# A minibinder against an NYN domain-containing protein

## The starting design and how it sits

The starting design is a 69-residue helical minibinder whose first two helices lie against an NYN domain-containing protein from Bacteria candidate phyla. All structures and binding effects described here come from computation, not measurement.

Target sequence: MIENKKSLEKPVYAFIDSQNLNLGVRSQGWKLDWRKFRQYLRNKYNVANAFAFIGYKAGNEKLYLQLQEMGYLVILKPTLELPDGSVKGNVDAELVLHTMVQFKNFNKAIIVSGDGDFHCLVEYLDQHEKIFHLFAPNKHYSSIYLEVP

Starting binder sequence: QLSEEEIYEFFREIFRRLERRMPPSDESRAARLVFEAALAFERIGSSDDFDELVEELVAFLIRRAREEQ

Folding the sequences together gives this model.
């Protein structure tokens, strides 16, 4: 009975640009512990689903399996590096697409990205009162990556 | 009506056609076009003419991208 009333509140989802996050953290002299980060999201923000967007590279299959074992929903960008060379921007597009398709399924979203390519998405989420946090490894919101002693 | 997987495949087809006709200038523009396509898809609803809907969205997105220049 309590579950029915409380379950009218949809869960928190996280949408993570994994390449951007990893690069941003490393540029600050850190290496992200992905397992601790997933636990942090669950414990601090009660994140039910954490989508990790990452470009597919042959030979990295063990990494993708480890991320899944840690509790991420790994979304692999297809490696359609056609001769036209227009593939690099698609991780951002995949993140936006999945966030919009999942829009009805979550109450609040956490967007983890270090650049401003998501302005329209973040503004739309904010207008619908669905933005919880924006984590940027290169900005003020990246304090969780800089963990000061 | 459509499963989440079918929706993703639908959008991937749209962007495949878009990329062939209008190469992206940067990642920021690509992400914005995806956002606009998702909004347009929500308004169009459940059209049964898959190819016609895809072409309508592609044409719409090309027009929007050119207006931003």
């Amino acid at each position: 009975m309590i579950e029915n009333k409380k379950s009218l509140e949809k869960p928190v989802y996280a949408f993570i640009d994994s390449q951007n996050l990893n690069l941003g953290v490393r540029s600050q002299g850190w290496k992200l512990d992905w397992r601790k980060f997933r636990q942090y999201l669950r414990n601090k923000y009660n994140v039910a689903n954490a989508f990790a967007f990452i470009g597919y590279k042959a030979g990295n299959e063990k990494l993708y399996l480890q991320l899944q074992e840690m509790g991420y929903l790994v979304i692999l960008k297809p490696t359609l590096e056609l001769p036209d060379g227009s593939v690099k921007g698609n991780v951002d597009a995949e993140l936006v697409l999945h966030t919009m398709v999942q829009f009805k399924n979550f109450n609040k979203a956490i967007i983890v990205s270090g650049d401003g390519d998501f302005h329209c998405l973040v503004e739309y989420l904010d207008q619908h009162e669905k933005i919880f946090h924006l984590f940027a490894p290169n900005k003020h919101y990246s304090s969780i990556y800089l963990e000061v002693p | 009506q459509l499963s989440e997987e079918e929706i993703y495949e639908f959008f991937r087809e749209i962007f495949r056609r878009l990329e062939r006709r209008m190469p992206p200038s940067d990642e920021s523009r690509a992400a914005r076009l995806v956002f606009e396509a998702a909004l347009a898809f929500e308004r169009i609803g459940s059209s049964d003419d898959f190819d016609e809907l895809v072409e309508e969205l592609v044409a719409f997105l090309i027009r929007r991208a050119r207006e931003e220049q």

On binder helix 1, I7, Y8 and F11 cover the target's L97, H98 and V101. Binder E4 hydrogen-bonds to target Q102 and N105, Y8 also bonds to Q102, and R12 forms a salt bridge with target E94. On helix 2, V34, F35, A38 and L39 cover a largely nonpolar surface that includes target V96, M100, L121 and Y124.

Each round makes one or more swaps in the current lead, the best design so far. Swapped residues always belong to the binder. Residues numbered 84 and above belong to the target.

## Helix 2 and the nonpolar surface

Round 1 makes R32→P, after which predicted binding is worse than that of the current lead. R32 rests against target C120, whereas the proline variant has no reliable docked structure. Proline lacks a backbone amide hydrogen, so it probably distorts helix 2 as well as removing that contact.

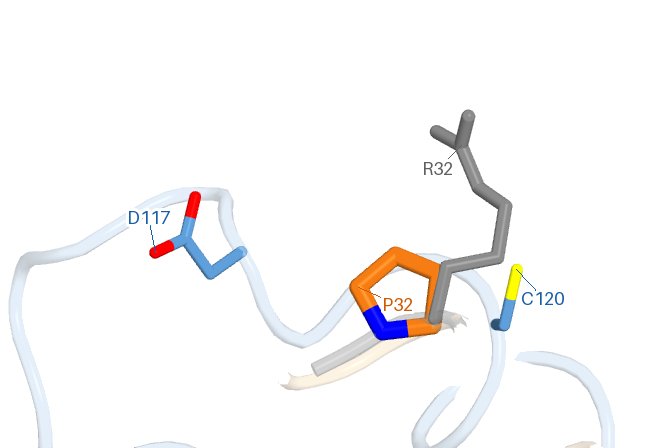
R32→P near target D117 and C120, with the old side chain in gray, the new one in orange and target residues in blue. Only one of the repeated predictions is pictured each time, with dashes for its possible hydrogen bonds; the discussion ignores those that don't recur across predictions.

In round 2, incorporating E19→D and E27→I is predicted to reduce affinity. E19, on helix 1, has no lasting contact, but E27 lies against target K88 and hydrogen-bonds to the backbone of G89. Isoleucine cannot make that bond, and aspartate suits a helix less well than glutamate. Either could explain why the variant's placement is uncertain.

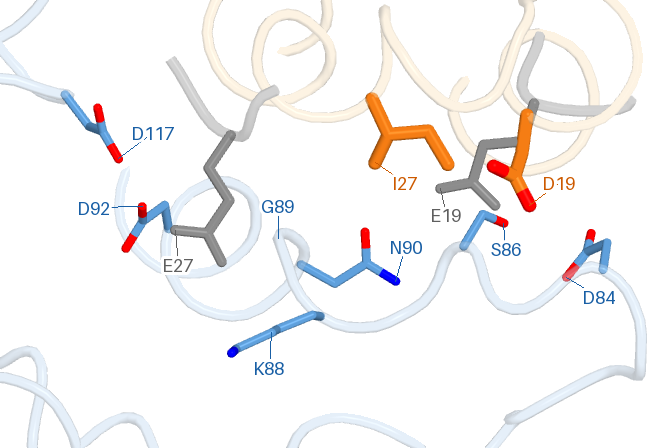
E27→I and E19→D, laid onto the earlier design's pose, near target K88, G89 and N90.

Round 3 tries A38→F, which in terms of predicted binding makes the binder superior to the current lead. Alanine reaches only target M100, while the phenyl ring spans L97, M100 and V101. Binder L39 loses its contact with M100, and E4 gains one with V101. The ring plausibly fills nonpolar space that a methyl group leaves open. This variant becomes the current lead.

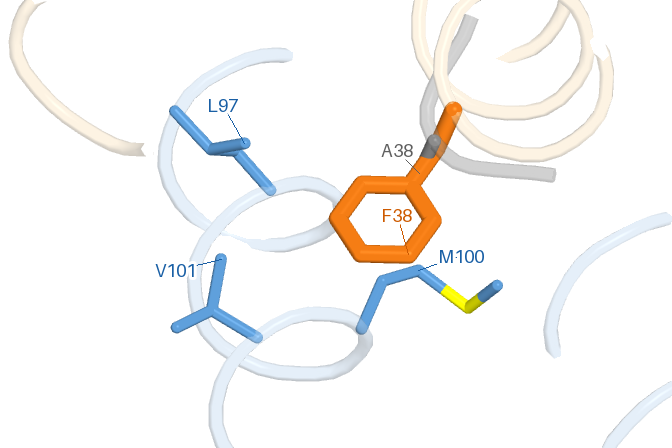
A38→F beside target L97, M100 and V101.

Round 4 combines F11→L, A31→F, L39→D and E67→A: a probable large improvement in predicted binding. A31 only grazes the target, whereas F31 sits against A93, V96 and C120. Position 11 moves from target L97 to M100, and D39 keeps the contact with Y124 while adding a hydrogen bond to it. Position 67, on helix 3, stays out of the interface.

The binder also shifts. V34 leaves target A93, V96 and L97, Y8 gains a hydrogen bond to E94, and F38 now lies against M100 and F103. The new ring at 31 is an attractive explanation, but no swap is tested alone. All four carry forward into the current lead.

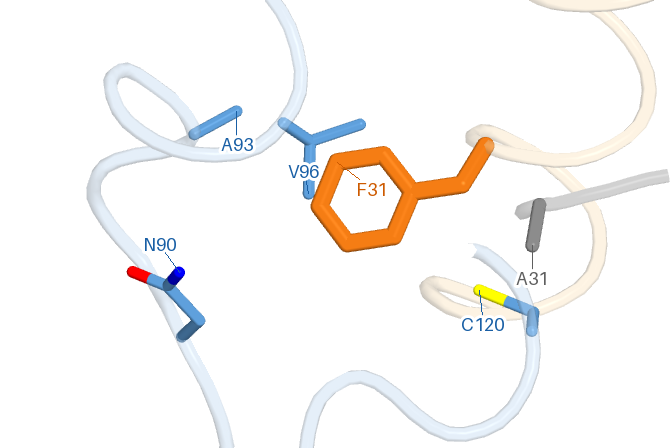
A31→F near target A93, V96 and C120, with the old binder laid onto the new pose.

## Positions 31 and 35

Round 5 makes F35→Y, which for this binder is predicted to hinder binding. Tyrosine keeps the phenylalanine's contacts with target V96, M100, C120, L121 and Y124, and adds a hydrogen bond to the L121 backbone. The contacts alone do not explain the loss. Burying a hydroxyl in this nonpolar pocket may cost more than the bond returns.

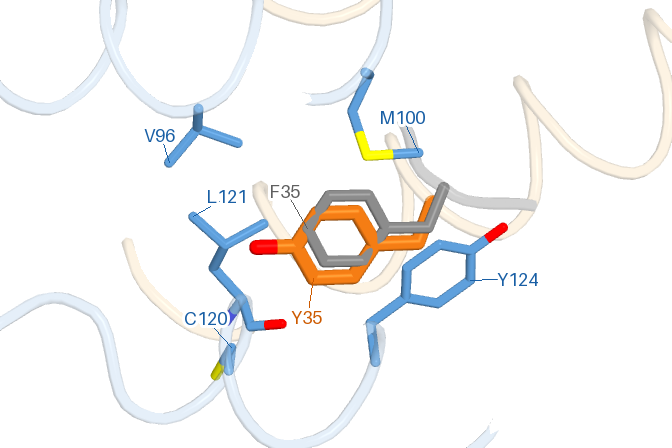
F35→Y among target V96, M100, C120, L121 and Y124.

Round 6 pairs F31→V with F35→L, and modelled binding is worse than that of the current lead. V31 keeps target V96 but no longer reaches A93 or C120. L35 meets the same residues as F35, perhaps less snugly. Binder E27 also comes close to the like-charged target D117. Reduced nonpolar coverage is a likely cause, though the two swaps cannot be separated.

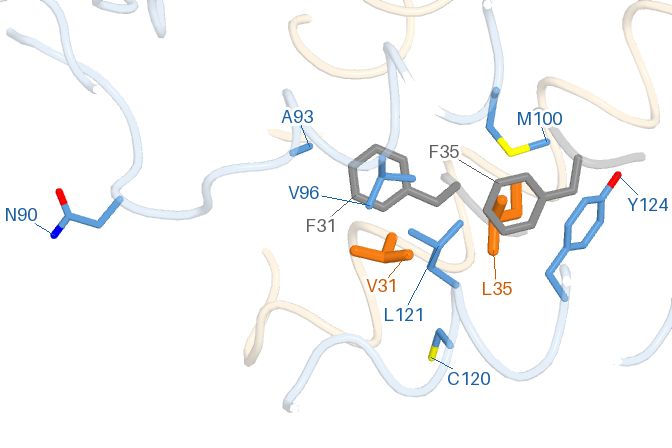
F35→L and F31→V near target A93, V96, M100, C120 and Y124.

## Helix 1 and neighboring positions on helix 2

In round 7, incorporating Y8→F, E27→Q and F31→I is expected to reduce affinity sharply. F8 still covers target L97, H98 and V101, but without the hydroxyl it cannot bond to E94. I31 merely brushes V96 and C120. A new hydrogen bond from Q27 to target N90 and a salt bridge from binder R32 to target E123 apparently do not make up for these losses.

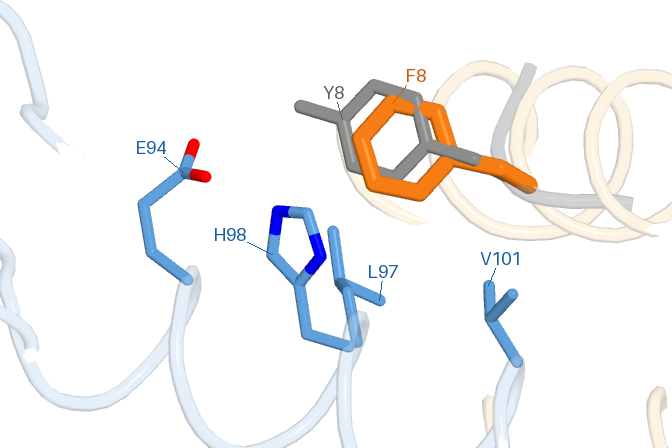
Y8→F beside target E94, L97, H98 and V101.

Round 8 brings together E4→M, R12→M, E27→D and F31→W, which presumably leave the binder far inferior to the current lead in predicted binding. The methionines keep the nonpolar contacts with target V101 and L97, but position 4 loses its hydrogen bonds to Q102 and N105, and position 12 its salt bridge to E94. D27 loses a faint contact with G89, and the bulkier W31 trades C120 for L97. The missing polar contacts may matter, but tryptophan's fit is also in question.

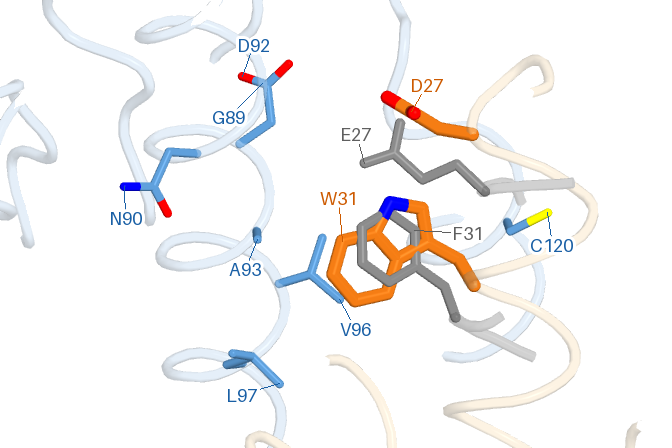
F31→W and E27→D near target G89, A93, V96, L97 and C120.

## Around target M100

Round 9 pairs L11→M with F38→Q: a probable large impairment of predicted binding. In the current lead, both positions contact target M100, and F38 also meets F103. The variant cannot be placed with confidence, so its contacts are unknown. Methionine is the milder change, and a polar amide on this nonpolar patch is the likelier problem.

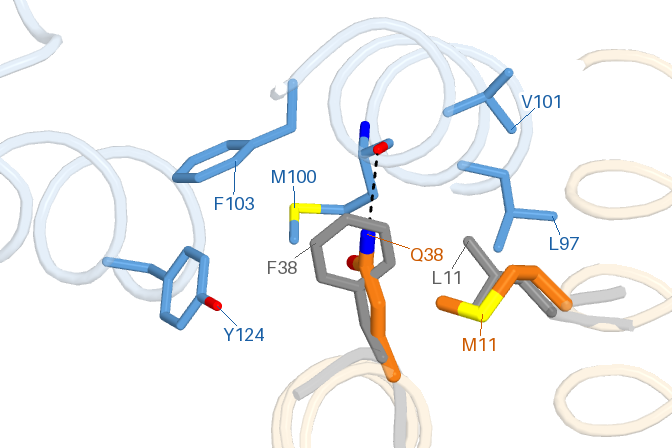
F38→Q and L11→M near target L97, M100, V101 and F103.

Round 10 makes Q1→E, E4→L, E27→N and F35→E, which together are predicted to hinder binding severely. No dependable pose emerges. Q1 and E27 have only glancing contacts to lose, but L4 cannot make E4's hydrogen bonds, and E35 would put a charge into the pocket lined by target M100 and L121. Stripping water from a carboxylate there is probably costly.

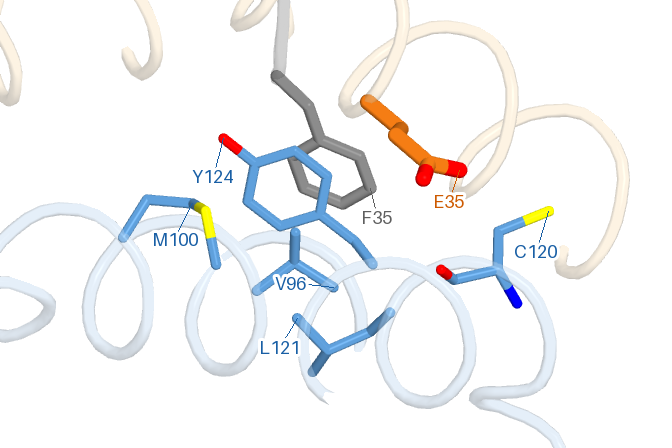
F35→E among target V96, M100, C120, L121 and Y124.

## Outside the contact surface

After R20→A and A30→L in round 11, computed binding is better than that of the current lead. Neither position holds a steady target contact before or after, and D39 loses its packing against target Y124 while keeping the hydrogen bond. The contacts do not account for the gain, which might come from within the binder's own fold. Both swaps join the current lead.

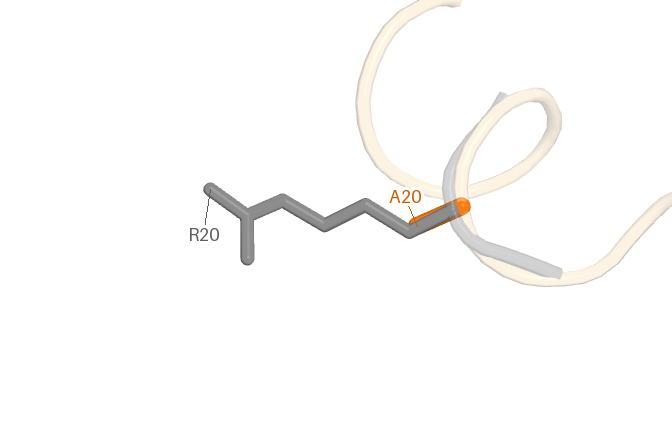
R20→A, with no target residue close enough to be drawn.

## Positions 4 and 35 and their neighbors

In round 12, incorporating E4→R, R12→Y and F35→Y is predicted to cut affinity greatly. The model finds no convincing placement. R12 only skims target L97 in the current lead, so it has little to lose. R4 reverses the charge beside target Q102 and N105, and Y35 repeats a swap that is unfavorable alone. The larger drop suggests that the other swaps add to the cost.

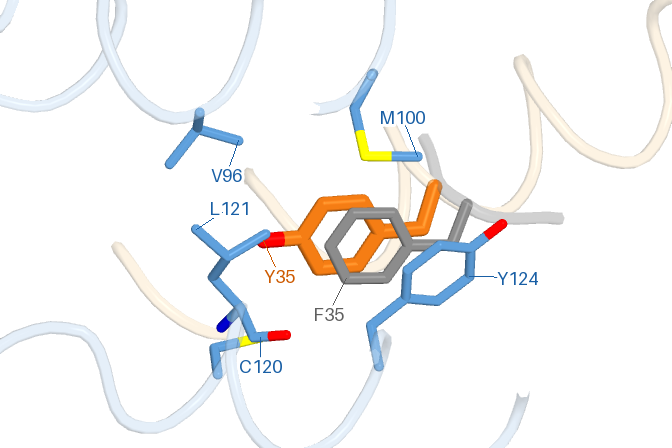
F35→Y beside target V96, M100, C120, L121 and Y124.

Round 13 combines E4→L, Y8→N, F35→Y and D39→V, making the binder far inferior to the current lead in expected binding. Again the pose is uncertain. L4 and V39 cannot form the side-chain hydrogen bonds to target Q102, N105 and Y124, and N8 lacks the ring that covers L97, H98 and V101. With Y35 also present, no single swap can be blamed.

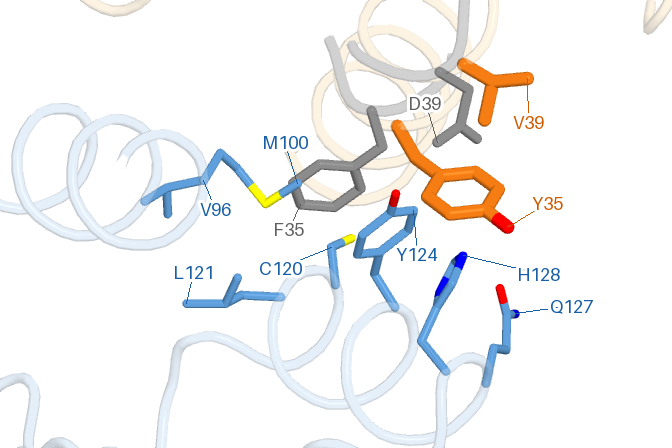
F35→Y and D39→V, laid onto the earlier design's pose, near target M100, L121, Y124 and Q127.

## The N-terminus and the rim

Round 14 tries Q1→S, L2→Y and E19→R: a probable improvement in predicted binding. The first two residues make no lasting target contact in either form, and R19 grazes target N90 just as E19 does. The contacts leave the gain unexplained, although a more positive binder might suit the acidic residues nearby on the target. All three swaps enter the current lead.

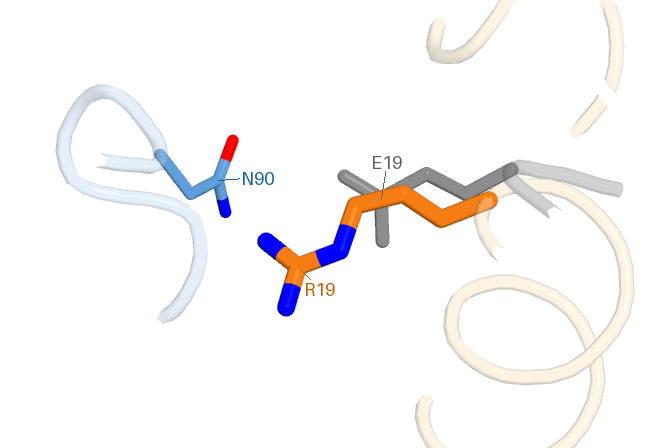
E19→R near target N90.

Round 15 makes R12→K and F31→Y, a pair predicted to be roughly binding-neutral. K12 keeps the positive charge and the light touch on target L97, and Y31 covers A93 and V96 as F31 does. Binder Y8 loses contact with L97, and E42 its packing against target K104. Position 31 seems to have room for a hydroxyl, but the current lead stays.

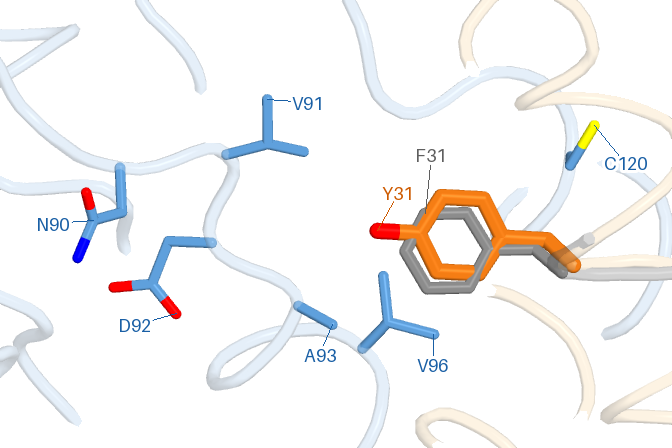
F31→Y near target A93, V96 and C120.

After S28→R and R32→K in round 16, predicted binding is on par with that of the current lead. S28 hardly reaches target C120, whereas R28 lies against it and forms a salt bridge with E123. K32 gives up R32's contact with C120, and binder E27 approaches the like-charged target D92. Gains and losses may cancel, and neither swap is kept.

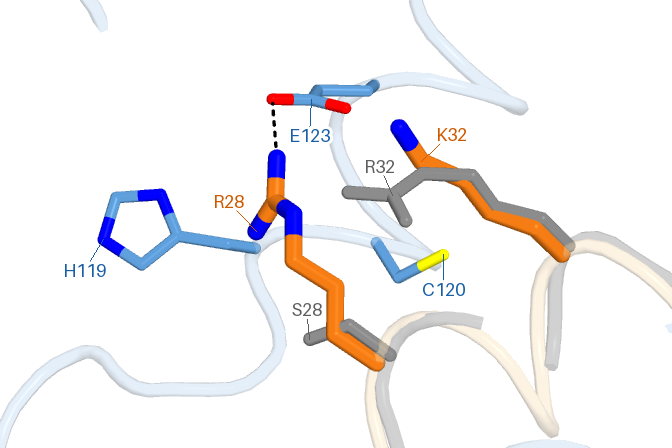
S28→R and R32→K near target H119, C120 and E123.

In round 17, incorporating S28→R alone is not expected to alter affinity appreciably. The arginine rests against target H119 and C120, with no salt bridge to E123. Added contact at this edge appears to be worth little, which also weakens the idea that R32→K masks a gain in round 16. The current lead is unchanged.

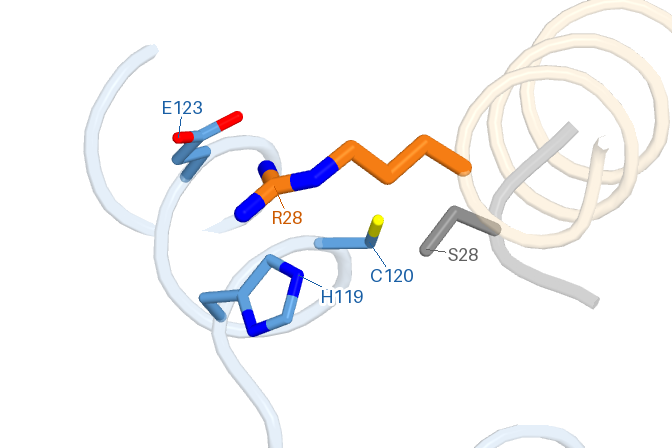
S28→R near target H119, C120 and E123.

## The resulting complex

The best design overall is the one from round 14, carrying Q1→S, L2→Y, F11→L, E19→R, R20→A, A30→L, A31→F, A38→F, L39→D and E67→A. It is predicted to bind far better than the starting design, with a confidently modelled interface.

Final binder sequence: SYSEEEIYEFLREIFRRLRARMPPSDESRLFRLVFEAFDAFERIGSSDDFDELVEELVAFLIRRARAEQ

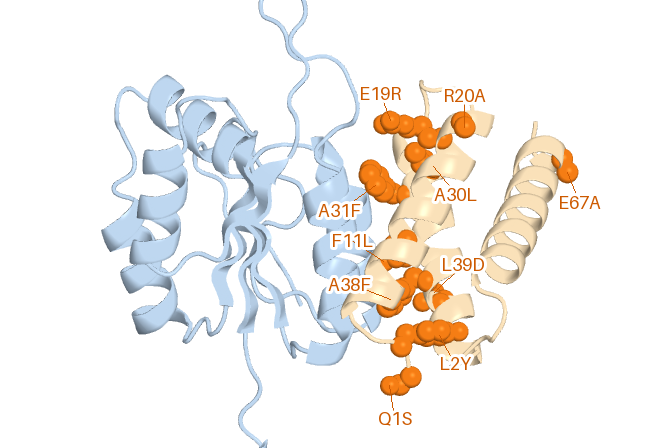
The whole final complex, with the target in pale blue, the binder in pale orange and side chains that differ from the start as orange spheres.

## What this target wants from a binder

The predictions favor a row of aromatic rings on binder helix 2: position 31 over target A93 and V96, position 35 among V96, M100, C120, L121 and Y124, and position 38 against M100 and F103. Phenylalanine suits all three, and tyrosine appears tolerated at 31. On helix 1, the nonpolar I7, L11 and F15 cover target V101, M100 and A93, while Y8 offers both a ring for L97, H98 and V101 and a hydroxyl for E94.

Around this core, the favored design keeps polar partners: E4 for target Q102 and N105, D39 for Y124, and E42 for K104. Support for these is less direct, since E4 and D39 change only alongside other swaps and E42 is never varied.

The predictions argue against proline at 32 and tyrosine at 35, each tested alone. From combined swaps, they also discourage leucine or a charge at 35, a polar amide at 38, valine, isoleucine or tryptophan at 31, and removing the hydrogen-bonding groups at 4 and 8.